# Nanobody variants against a Bradyrhizobium NIPSNAP protein

The target is a NIPSNAP protein from Bradyrhizobium.

Target sequence: MPAVVMQFVSHPRPGSDLATVLQLAKDGAALWRKHGADVSYWSVIGGEVGNYAFVARFDSVEAYGRTLASLGADPAFVEFQAKRLKAGQSDWVRSNVSIQVDL

Starting nanobody, numbered sequentially rather than by an antibody scheme: QVQLQESGGGLVQPGGSLRLSCAASGFTFSDSIMSWVRQAPGEGREWVSTIFPAVGLTYYADSVEGRFTIARDNVKNTLYLLMDSLKSDDTAVYYCARFGFDTPEPLQAYWGQGTQVTVSS

Computed backbone of the complex, before any changes:
């Protein structure tokens, strides 16, 4: 099965608090990692400068499927999403799910 | 409003077949990654299969590969799971799942109410 990468790109709103943006990313990463995701967080410094990318990588479609099934059933994930939305720190830019293409 | 409604479950003998359906509304179905997930009594939710929007991209858990087929009908906005050669270990509530990646609220998981499949001799 191919590797899978999920990307969630956001942009902090004018007047947002970067410490709060980072803490929300940390809290999100902890939940994804609890369910087996390999998570990293990226600040875009060339191109779409000011965007942030929350990236989850999976070694296979099965690993991706297992993580989404368990994360999606975790009440803490629902609670975190409500907290993130209420905090209003960032606008969503786009999301992508990609599978590895062998070269 | 995202809505998912599963149907087609029932009681079946080992070796039997069932076709599950999931009627979907409230999102762009044809662009969505859709999954089947199941939950046996007293257990966590287990991933069964995923279908990607790209043509011919379907994946299965090892426990069901070769016996189950995931399919989608983008005209009817319906997800299917064709289950053949059913075993007692396949007894579970089956959920249709969509993970929201194309909305202003990324990272949202949506589930149907589930449909019961019971494989009993």
């Amino acid at each position: 099965m191919p590797a899978v990468v999920m990307q969630f790109v956001s942009h902090p709103r004018p007047g947002s608090d970067l410490a709060t943006v980072l803490q929300l990313a940390k809290d999100g990463a902890a939940l994804w990692r609890k369910h087996g995701a390999d998570v990293s967080y990226w600040s875009v410094i060339g191109g779409e400068v000011g965007n942030y990318a929350f990236v989850a990588r999976f070694d296979s479609v099965e690993a991706y499927g297992r993580t989404l099934a368990s994360l999606g059933a975790d009440p803490a994930f629902v609670e975190f999403q409500a907290k993130r939305l209420k905090a209003g720190q960032s606008d969503w830019v786009r999301s992508n799910v990609s599978i590895q293409v062998d070269l | 409003q995202v809505q998912l409604q599963e149907s087609g479950g029932g009681l079946v003998q080992p070796g039997g077949s069932l076709r599950l359906s999931c009627a979907a509304s409230g999102f762009t179905f044809s662009d969505s990654i859709m999954s089947w997930v199941r939950q046996a009594p007293g257990e966590g939710r287990e991933w069964v299969s995923t279908i990607f929007p790209a043509v011919g991209l379907t994946y299965y858990a090892d426990s069901v590969e070769g016996r189950f087929t995931i399919a989608r009908d983008n005209v009817k906005n319906t997800l299917y799971l064709l289950m053949d050669s059913l075993k007692s270990d396949d007894t579970a509530v089956y959920y249709c799942a969509r993970f929201g990646f194309d909305t202003p609220e990324p990272l949202q998981a949506y589930w149907g109410q589930g449909t019961q499949v019971t494989v009993s001799s």

All structures and outcomes here are computed predictions, and none has been measured.

## 1. Thr103Ile and Leu107Gly

How does the starting binder respond to Thr103Ile and Leu107Gly, both in its CDR3 loop?

This variant is predicted to bind better and becomes the best design so far. Leu107 lies against the target's Phe8, Trp32 and Phe77, with a backbone hydrogen bond to Gln81, whereas glycine only grazes Trp32, Leu68 and Phe77. Binder residue 103 skims target Trp92 in either form.

Elsewhere, binder Pro104 gains a backbone hydrogen bond to target Arg84, and binder Phe99 reaches target Ala69. Glycine may let the loop settle differently, but this pair alone cannot show which mutation matters.

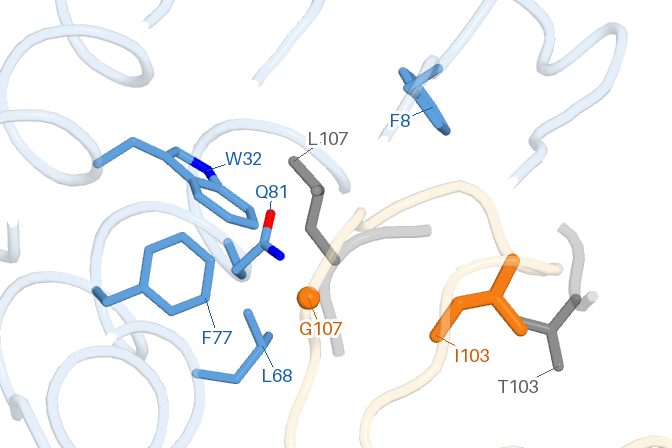
Leu107Gly and Thr103Ile, with old side chains in gray, new ones in orange, and target Phe8, Trp32, Leu68, Phe77 and Gln81 in blue. The close-ups each come from a single predicted structure, whose polar contacts are dashed; some don't hold up in repeat predictions, and the text doesn't count them.

## 2. Pro106Leu and Ala109Leu

What happens when Pro106Leu and Ala109Leu are added in CDR3?

Computed binding goes down, so neither is kept. Pro106 contacts target Phe8 and makes a backbone hydrogen bond to target Gln81; leucine trades both for contact with Arg84. At binder position 109, contact moves from target Gly72 to Leu71 and Phe77. The loop also loses backbone hydrogen bonds to target Ser95 and Arg84, suggesting that the larger side chains unseat it.

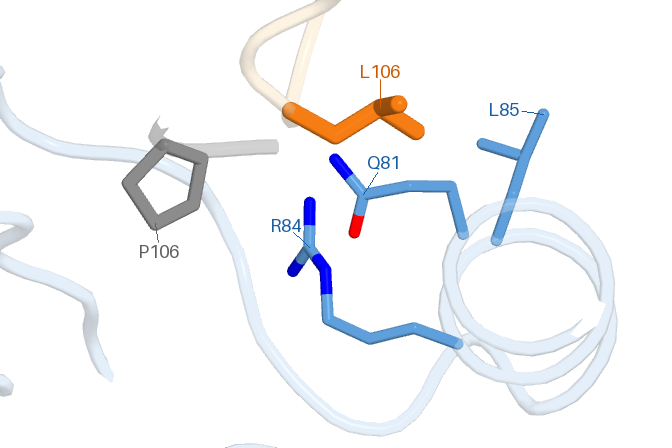
Pro106Leu near target Gln81, Arg84 and Leu85, with the old binder overlaid on the new pose.

## 3. Phe99Tyr and Phe101Leu

How do the CDR3 mutations Phe99Tyr and Phe101Leu fare together?

The variant underperforms the best design so far in silico. Tyr99 keeps phenylalanine's contact with target Leu68 but loses Ala69. Leu101 meets target Ser95 and Val97, without Phe101's backbone hydrogen bond to Ser95 or contact with Asn96. An added hydroxyl may suit the nonpolar Leu68 patch poorly, though the two effects cannot be separated.

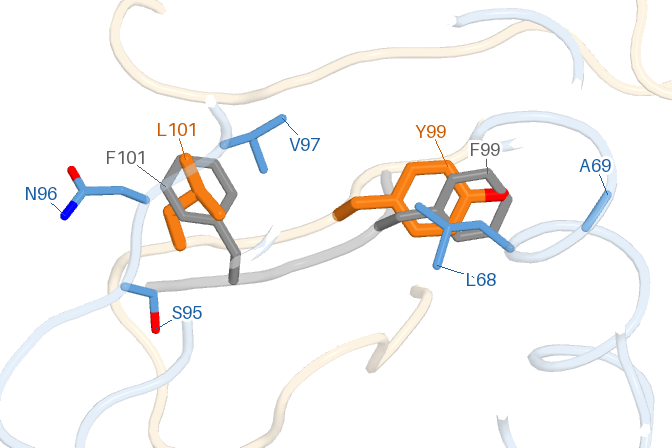
Phe99Tyr and Phe101Leu with target Leu68, Ala69, Ser95, Asn96 and Val97.

## 4. Ile103Thr

What does Ile103Thr, which restores a starting CDR3 residue, do?

Computed binding stays about the same, and isoleucine is retained. Thr103 makes a backbone hydrogen bond to target Trp92, which isoleucine only brushes. Because this variant differs from the start by Leu107Gly alone, the glycine appears to account for the first variant's gain.

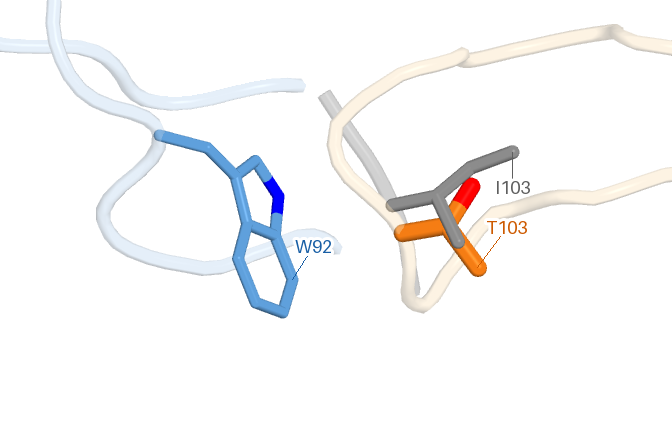
Ile103Thr beside target Trp92.

## 5. Asp102Trp

What follows when Asp102Trp replaces a small CDR3 acid with a large aromatic ring?

The mutation is predicted to impair binding severely. Tryptophan rests against target Trp92, which aspartate hardly reaches, but binder Trp47 loses target Arg66 and binder Glu105 loses target Leu85. Accommodating the ring may disturb the fit elsewhere.

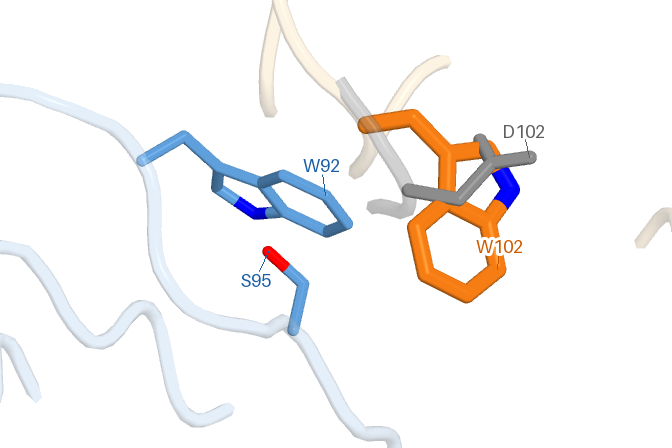
Asp102Trp with target Trp92 and Ser95.

## 6. Tyr59Asn

How does Tyr59Asn in CDR2 compare with the best design so far?

It is predicted to bind far worse. Tyrosine spans the target's Met1, Val61 and Ile99, while asparagine keeps only Val61 of these and adds Glu62. A short polar amide probably cannot cover this hydrophobic surface as a ring does.

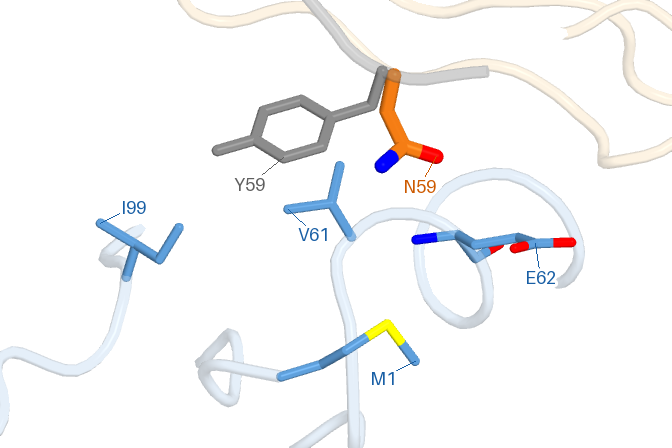
Tyr59Asn among target Met1, Val61, Glu62 and Ile99.

## 7. Phe52Arg

What is the effect of placing a positive charge in CDR2 with Phe52Arg?

Computed binding drops sharply. Phe52 nestles against target Val61 and Tyr64. The arginine variant cannot be placed reliably on the target, so its contacts are unknown, but burying a charge against these uncharged residues is plausibly costly.

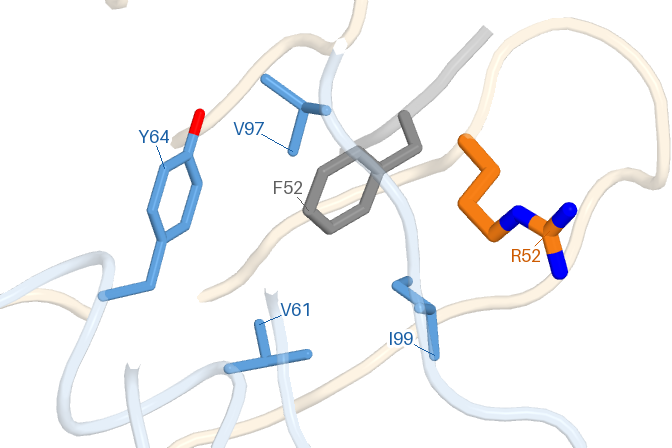
Phe52Arg with target Val61, Tyr64, Val97 and Ile99.

## 8. Phe52Lys

How does Phe52Lys behave at the same position?

This variant also underperforms in silico by a wide margin, and its binding geometry is uncertain. Lysine's flexible, charged chain seems a poor substitute for a flat ring beside target Val61 and Tyr64.

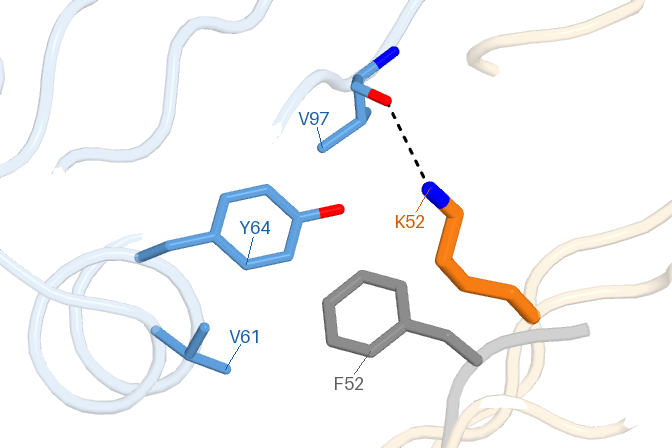
Phe52Lys with target Val61, Tyr64 and Val97.

## 9. Phe52Leu and Phe99His

What comes of combining Phe52Leu in CDR2 with Phe99His in CDR3?

The pair is predicted to impair binding greatly. Binder Phe52 contacts target Val61 and Tyr64, and binder Phe99 contacts target Leu68 and Ala69; no dependable arrangement emerges for their replacements. Leucine is smaller and histidine more polar, so either or both could weaken hydrophobic packing.

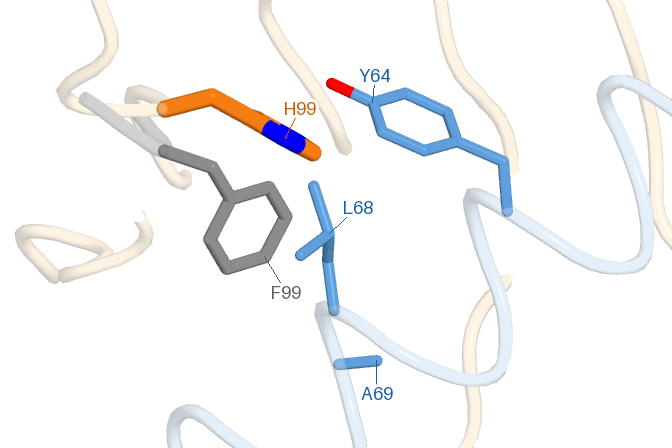
Phe99His with target Tyr64, Leu68 and Ala69.

## 10. Ile33Glu

What happens when Ile33Glu exchanges a hydrophobic CDR1 residue for an acid?

Computed binding goes up, making this the best design so far. Isoleucine contacts target Val97, whereas glutamate lies along target Tyr64 and hydrogen-bonds to it. Binder Phe101 also gains contact with target Met6 and Tyr64. Tyrosine's hydroxyl is a natural partner for a carboxylate, which may explain why a charge suits this spot.

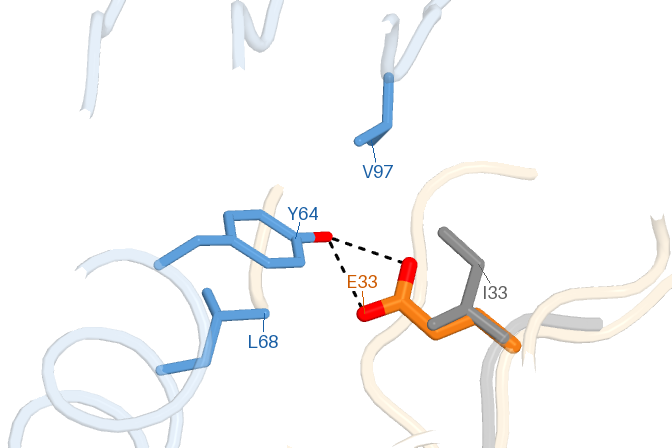
Ile33Glu with target Tyr64, Leu68 and Val97.

## 11. Phe99Ala and Pro104Trp

With Glu33 now in the binder, how do Phe99Ala and Pro104Trp in CDR3 fare?

The variant is predicted to bind much worse. Phe99 sits against target Leu68, but alanine only skims Leu68 and Tyr64. Trp104 keeps proline's backbone hydrogen bond to target Arg84 and contacts Phe8, Phe54 and Arg84 instead of Trp92. The binder shifts, and its Tyr59 loses target Met1 and Pro2. The missing ring, the added bulk or both could be responsible.

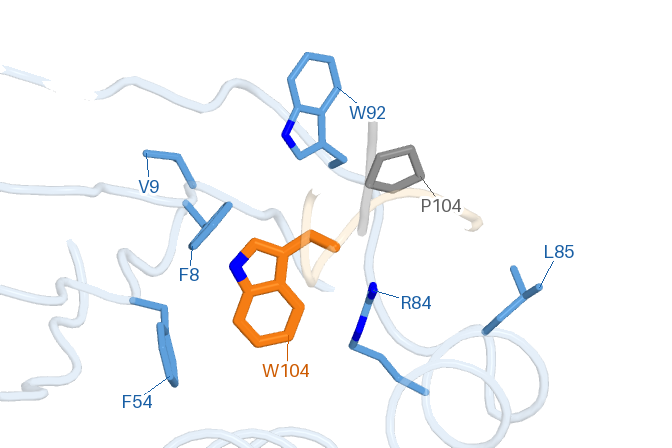
Pro104Trp with target Phe8, Phe54, Arg84 and Trp92 among the surrounding residues.

## 12. Phe29Val

What does shrinking a CDR1 side chain through Phe29Val do?

Predicted binding is essentially unchanged, and the mutation is not carried forward. Neither residue makes lasting contact with the target, which fits the neutral outcome.

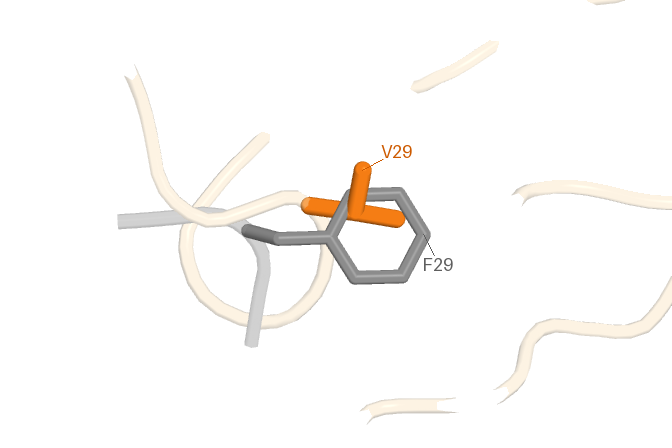
Phe29Val, with no target residue near enough to show.

## 13. Ala109Asn

How does Ala109Asn, near the end of CDR3, affect the design?

It underperforms in silico. Both residues contact target Gly72, but binder Tyr59 loses target Met1 and Pro2, and binder Phe101 loses target Tyr64. A larger residue so close to the target's helix may nudge the binder out of position.

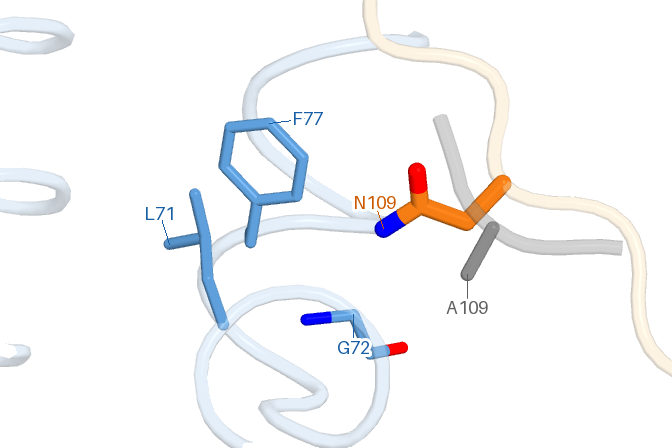
Ala109Asn beside target Leu71, Gly72 and Phe77.

## 14. Ile103Thr

What does Ile103Thr in CDR3 do in a binder that carries Glu33?

Computed binding again holds about level, and isoleucine stays. Both residues merely brush target Trp92 and Ser95, so the choice between them seems to matter little.

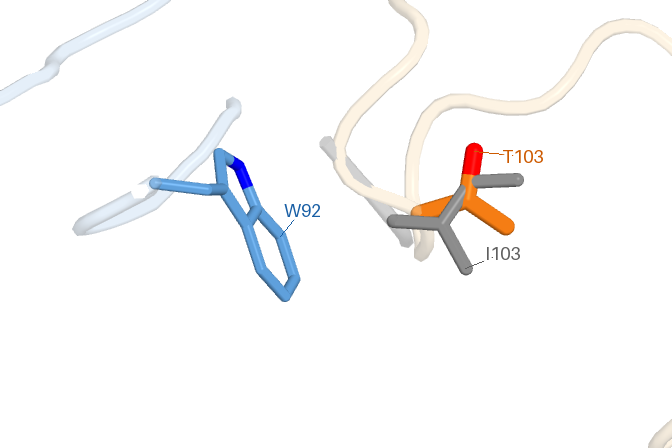
Ile103Thr next to target Trp92.

## 15. Pro104Gly

What results from giving CDR3 more freedom with Pro104Gly?

The variant performs about equally in silico and is not adopted. Glycine gives up proline's contact with target Trp92 but preserves the backbone hydrogen bond to target Arg84. New contacts, from binder Phe101 to target Trp32 and binder Gln108 to target Gln81, may offset the loss.

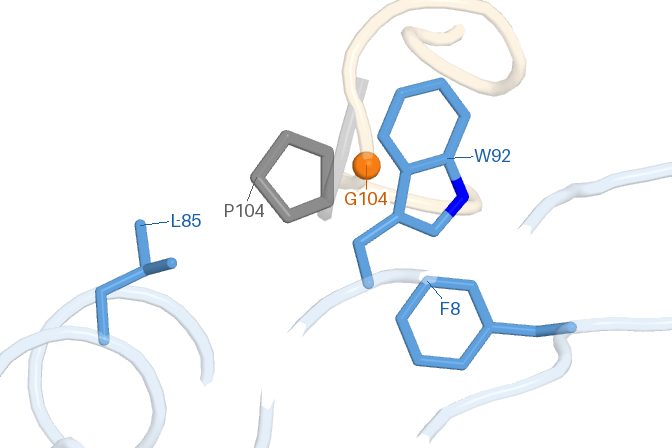
Pro104Gly with target Phe8, Leu85 and Trp92.

## 16. Phe101Ser and Glu105Trp

How does the binder respond to Phe101Ser and Glu105Trp in CDR3?

It is predicted to bind about as well as before, and neither mutation is kept. Phe101 contacts target Met6, Tyr64, Leu68, Ser95 and Val97, an area that serine touches only lightly. Trp105 retains glutamate's contact with target Leu85 and adds Arg84, although binder Pro104 loses its hydrogen bond there. Tryptophan may compensate for the lost ring, or Phe101 may matter less than its contacts suggest.

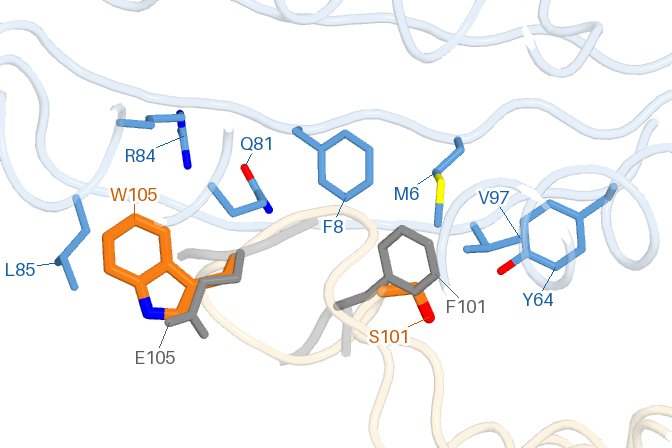
Phe101Ser and Glu105Trp with target residues including Met6, Tyr64, Arg84, Leu85 and Val97.

## 17. Phe52Ile

What happens when Phe52Ile swaps the CDR2 ring for a branched hydrocarbon?

Computed binding goes down. Isoleucine fails to maintain phenylalanine's contacts with target Val61 and Tyr64. The penalty is milder than with arginine or lysine in the earlier background, suggesting that both nonpolar character and reach count here.

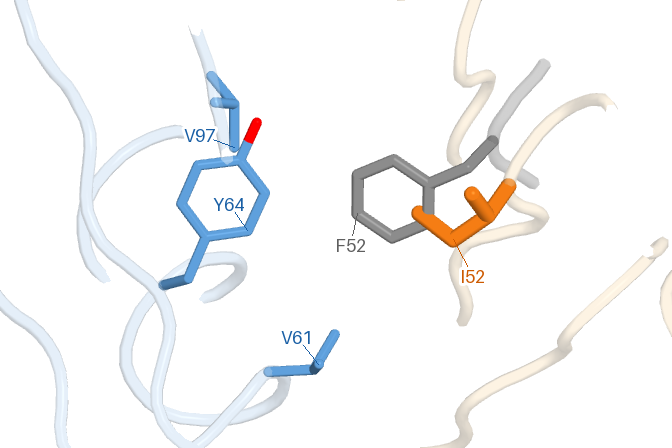
Phe52Ile with target Val61, Tyr64 and Val97.

## 18. Gly100Ala

What is the effect of adding a methyl group to CDR3 with Gly100Ala?

The mutation is predicted to improve binding and is kept. Neither residue consistently touches the target. Binder Glu105 gains target Gln81 while binder Phe101 loses target Ser95, so the contacts offer no clear explanation. Alanine may help by restricting the loop's flexibility.

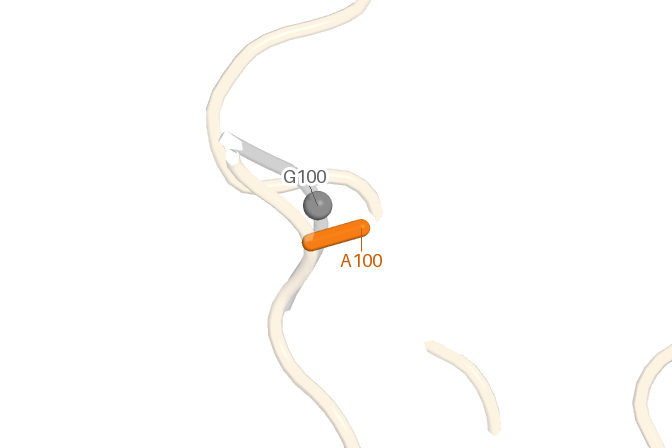
Gly100Ala, with no target residue close enough to appear.

## What the predictions favor

The best design overall carries Ile33Glu, Gly100Ala, Thr103Ile and Leu107Gly. It is predicted to bind far better than the start, with a confidently modelled interface.

Final sequence: QVQLQESGGGLVQPGGSLRLSCAASGFTFSDSEMSWVRQAPGEGREWVSTIFPAVGLTYYADSVEGRFTIARDNVKNTLYLLMDSLKSDDTAVYYCARFAFDIPEPGQAYWGQGTQVTVSS

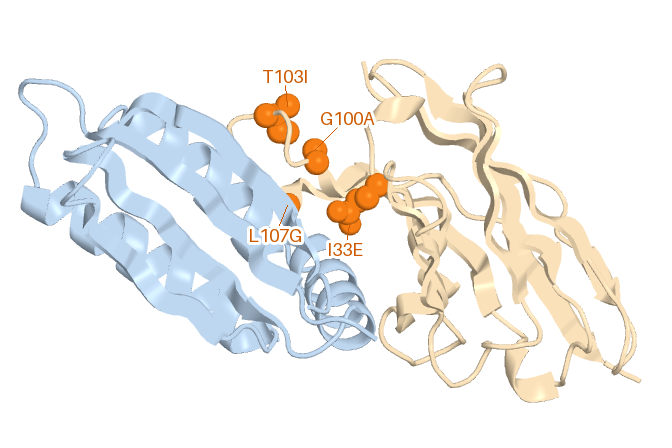
The final complex, with the target in pale blue, the binder in pale orange and side chains that differ from the start as orange spheres.

The predictions favor aromatic side chains against the target's hydrophobic surfaces. The clearest cases are binder Phe52, on target Val61 and Tyr64, and binder Tyr59, on target Met1, Pro2 and Val61. Binder Phe99, on target Leu68 and Ala69, also looks worth keeping, though it is only ever mutated alongside another residue. At binder position 33, a glutamate that hydrogen-bonds to target Tyr64 is preferred to isoleucine. The binder's framework residues Val37, Trp47 and Trp111 line the target helix from Glu62 to Ala73, but no variant tests them.

In CDR3, the predictions favor alanine at 100 and glycine at 107, perhaps for the loop shape they allow. They also support a small Ala109 against target Gly72 and, less certainly, Pro106 against target Phe8 and Gln81. Binder positions 29, 103 and 104 tolerate valine, threonine and glycine respectively.

The changes to avoid in the binder, according to these predictions, are a positive charge or a smaller aliphatic residue at 52, a short polar residue at 59, a bulky ring at 102 and a larger side chain at 109.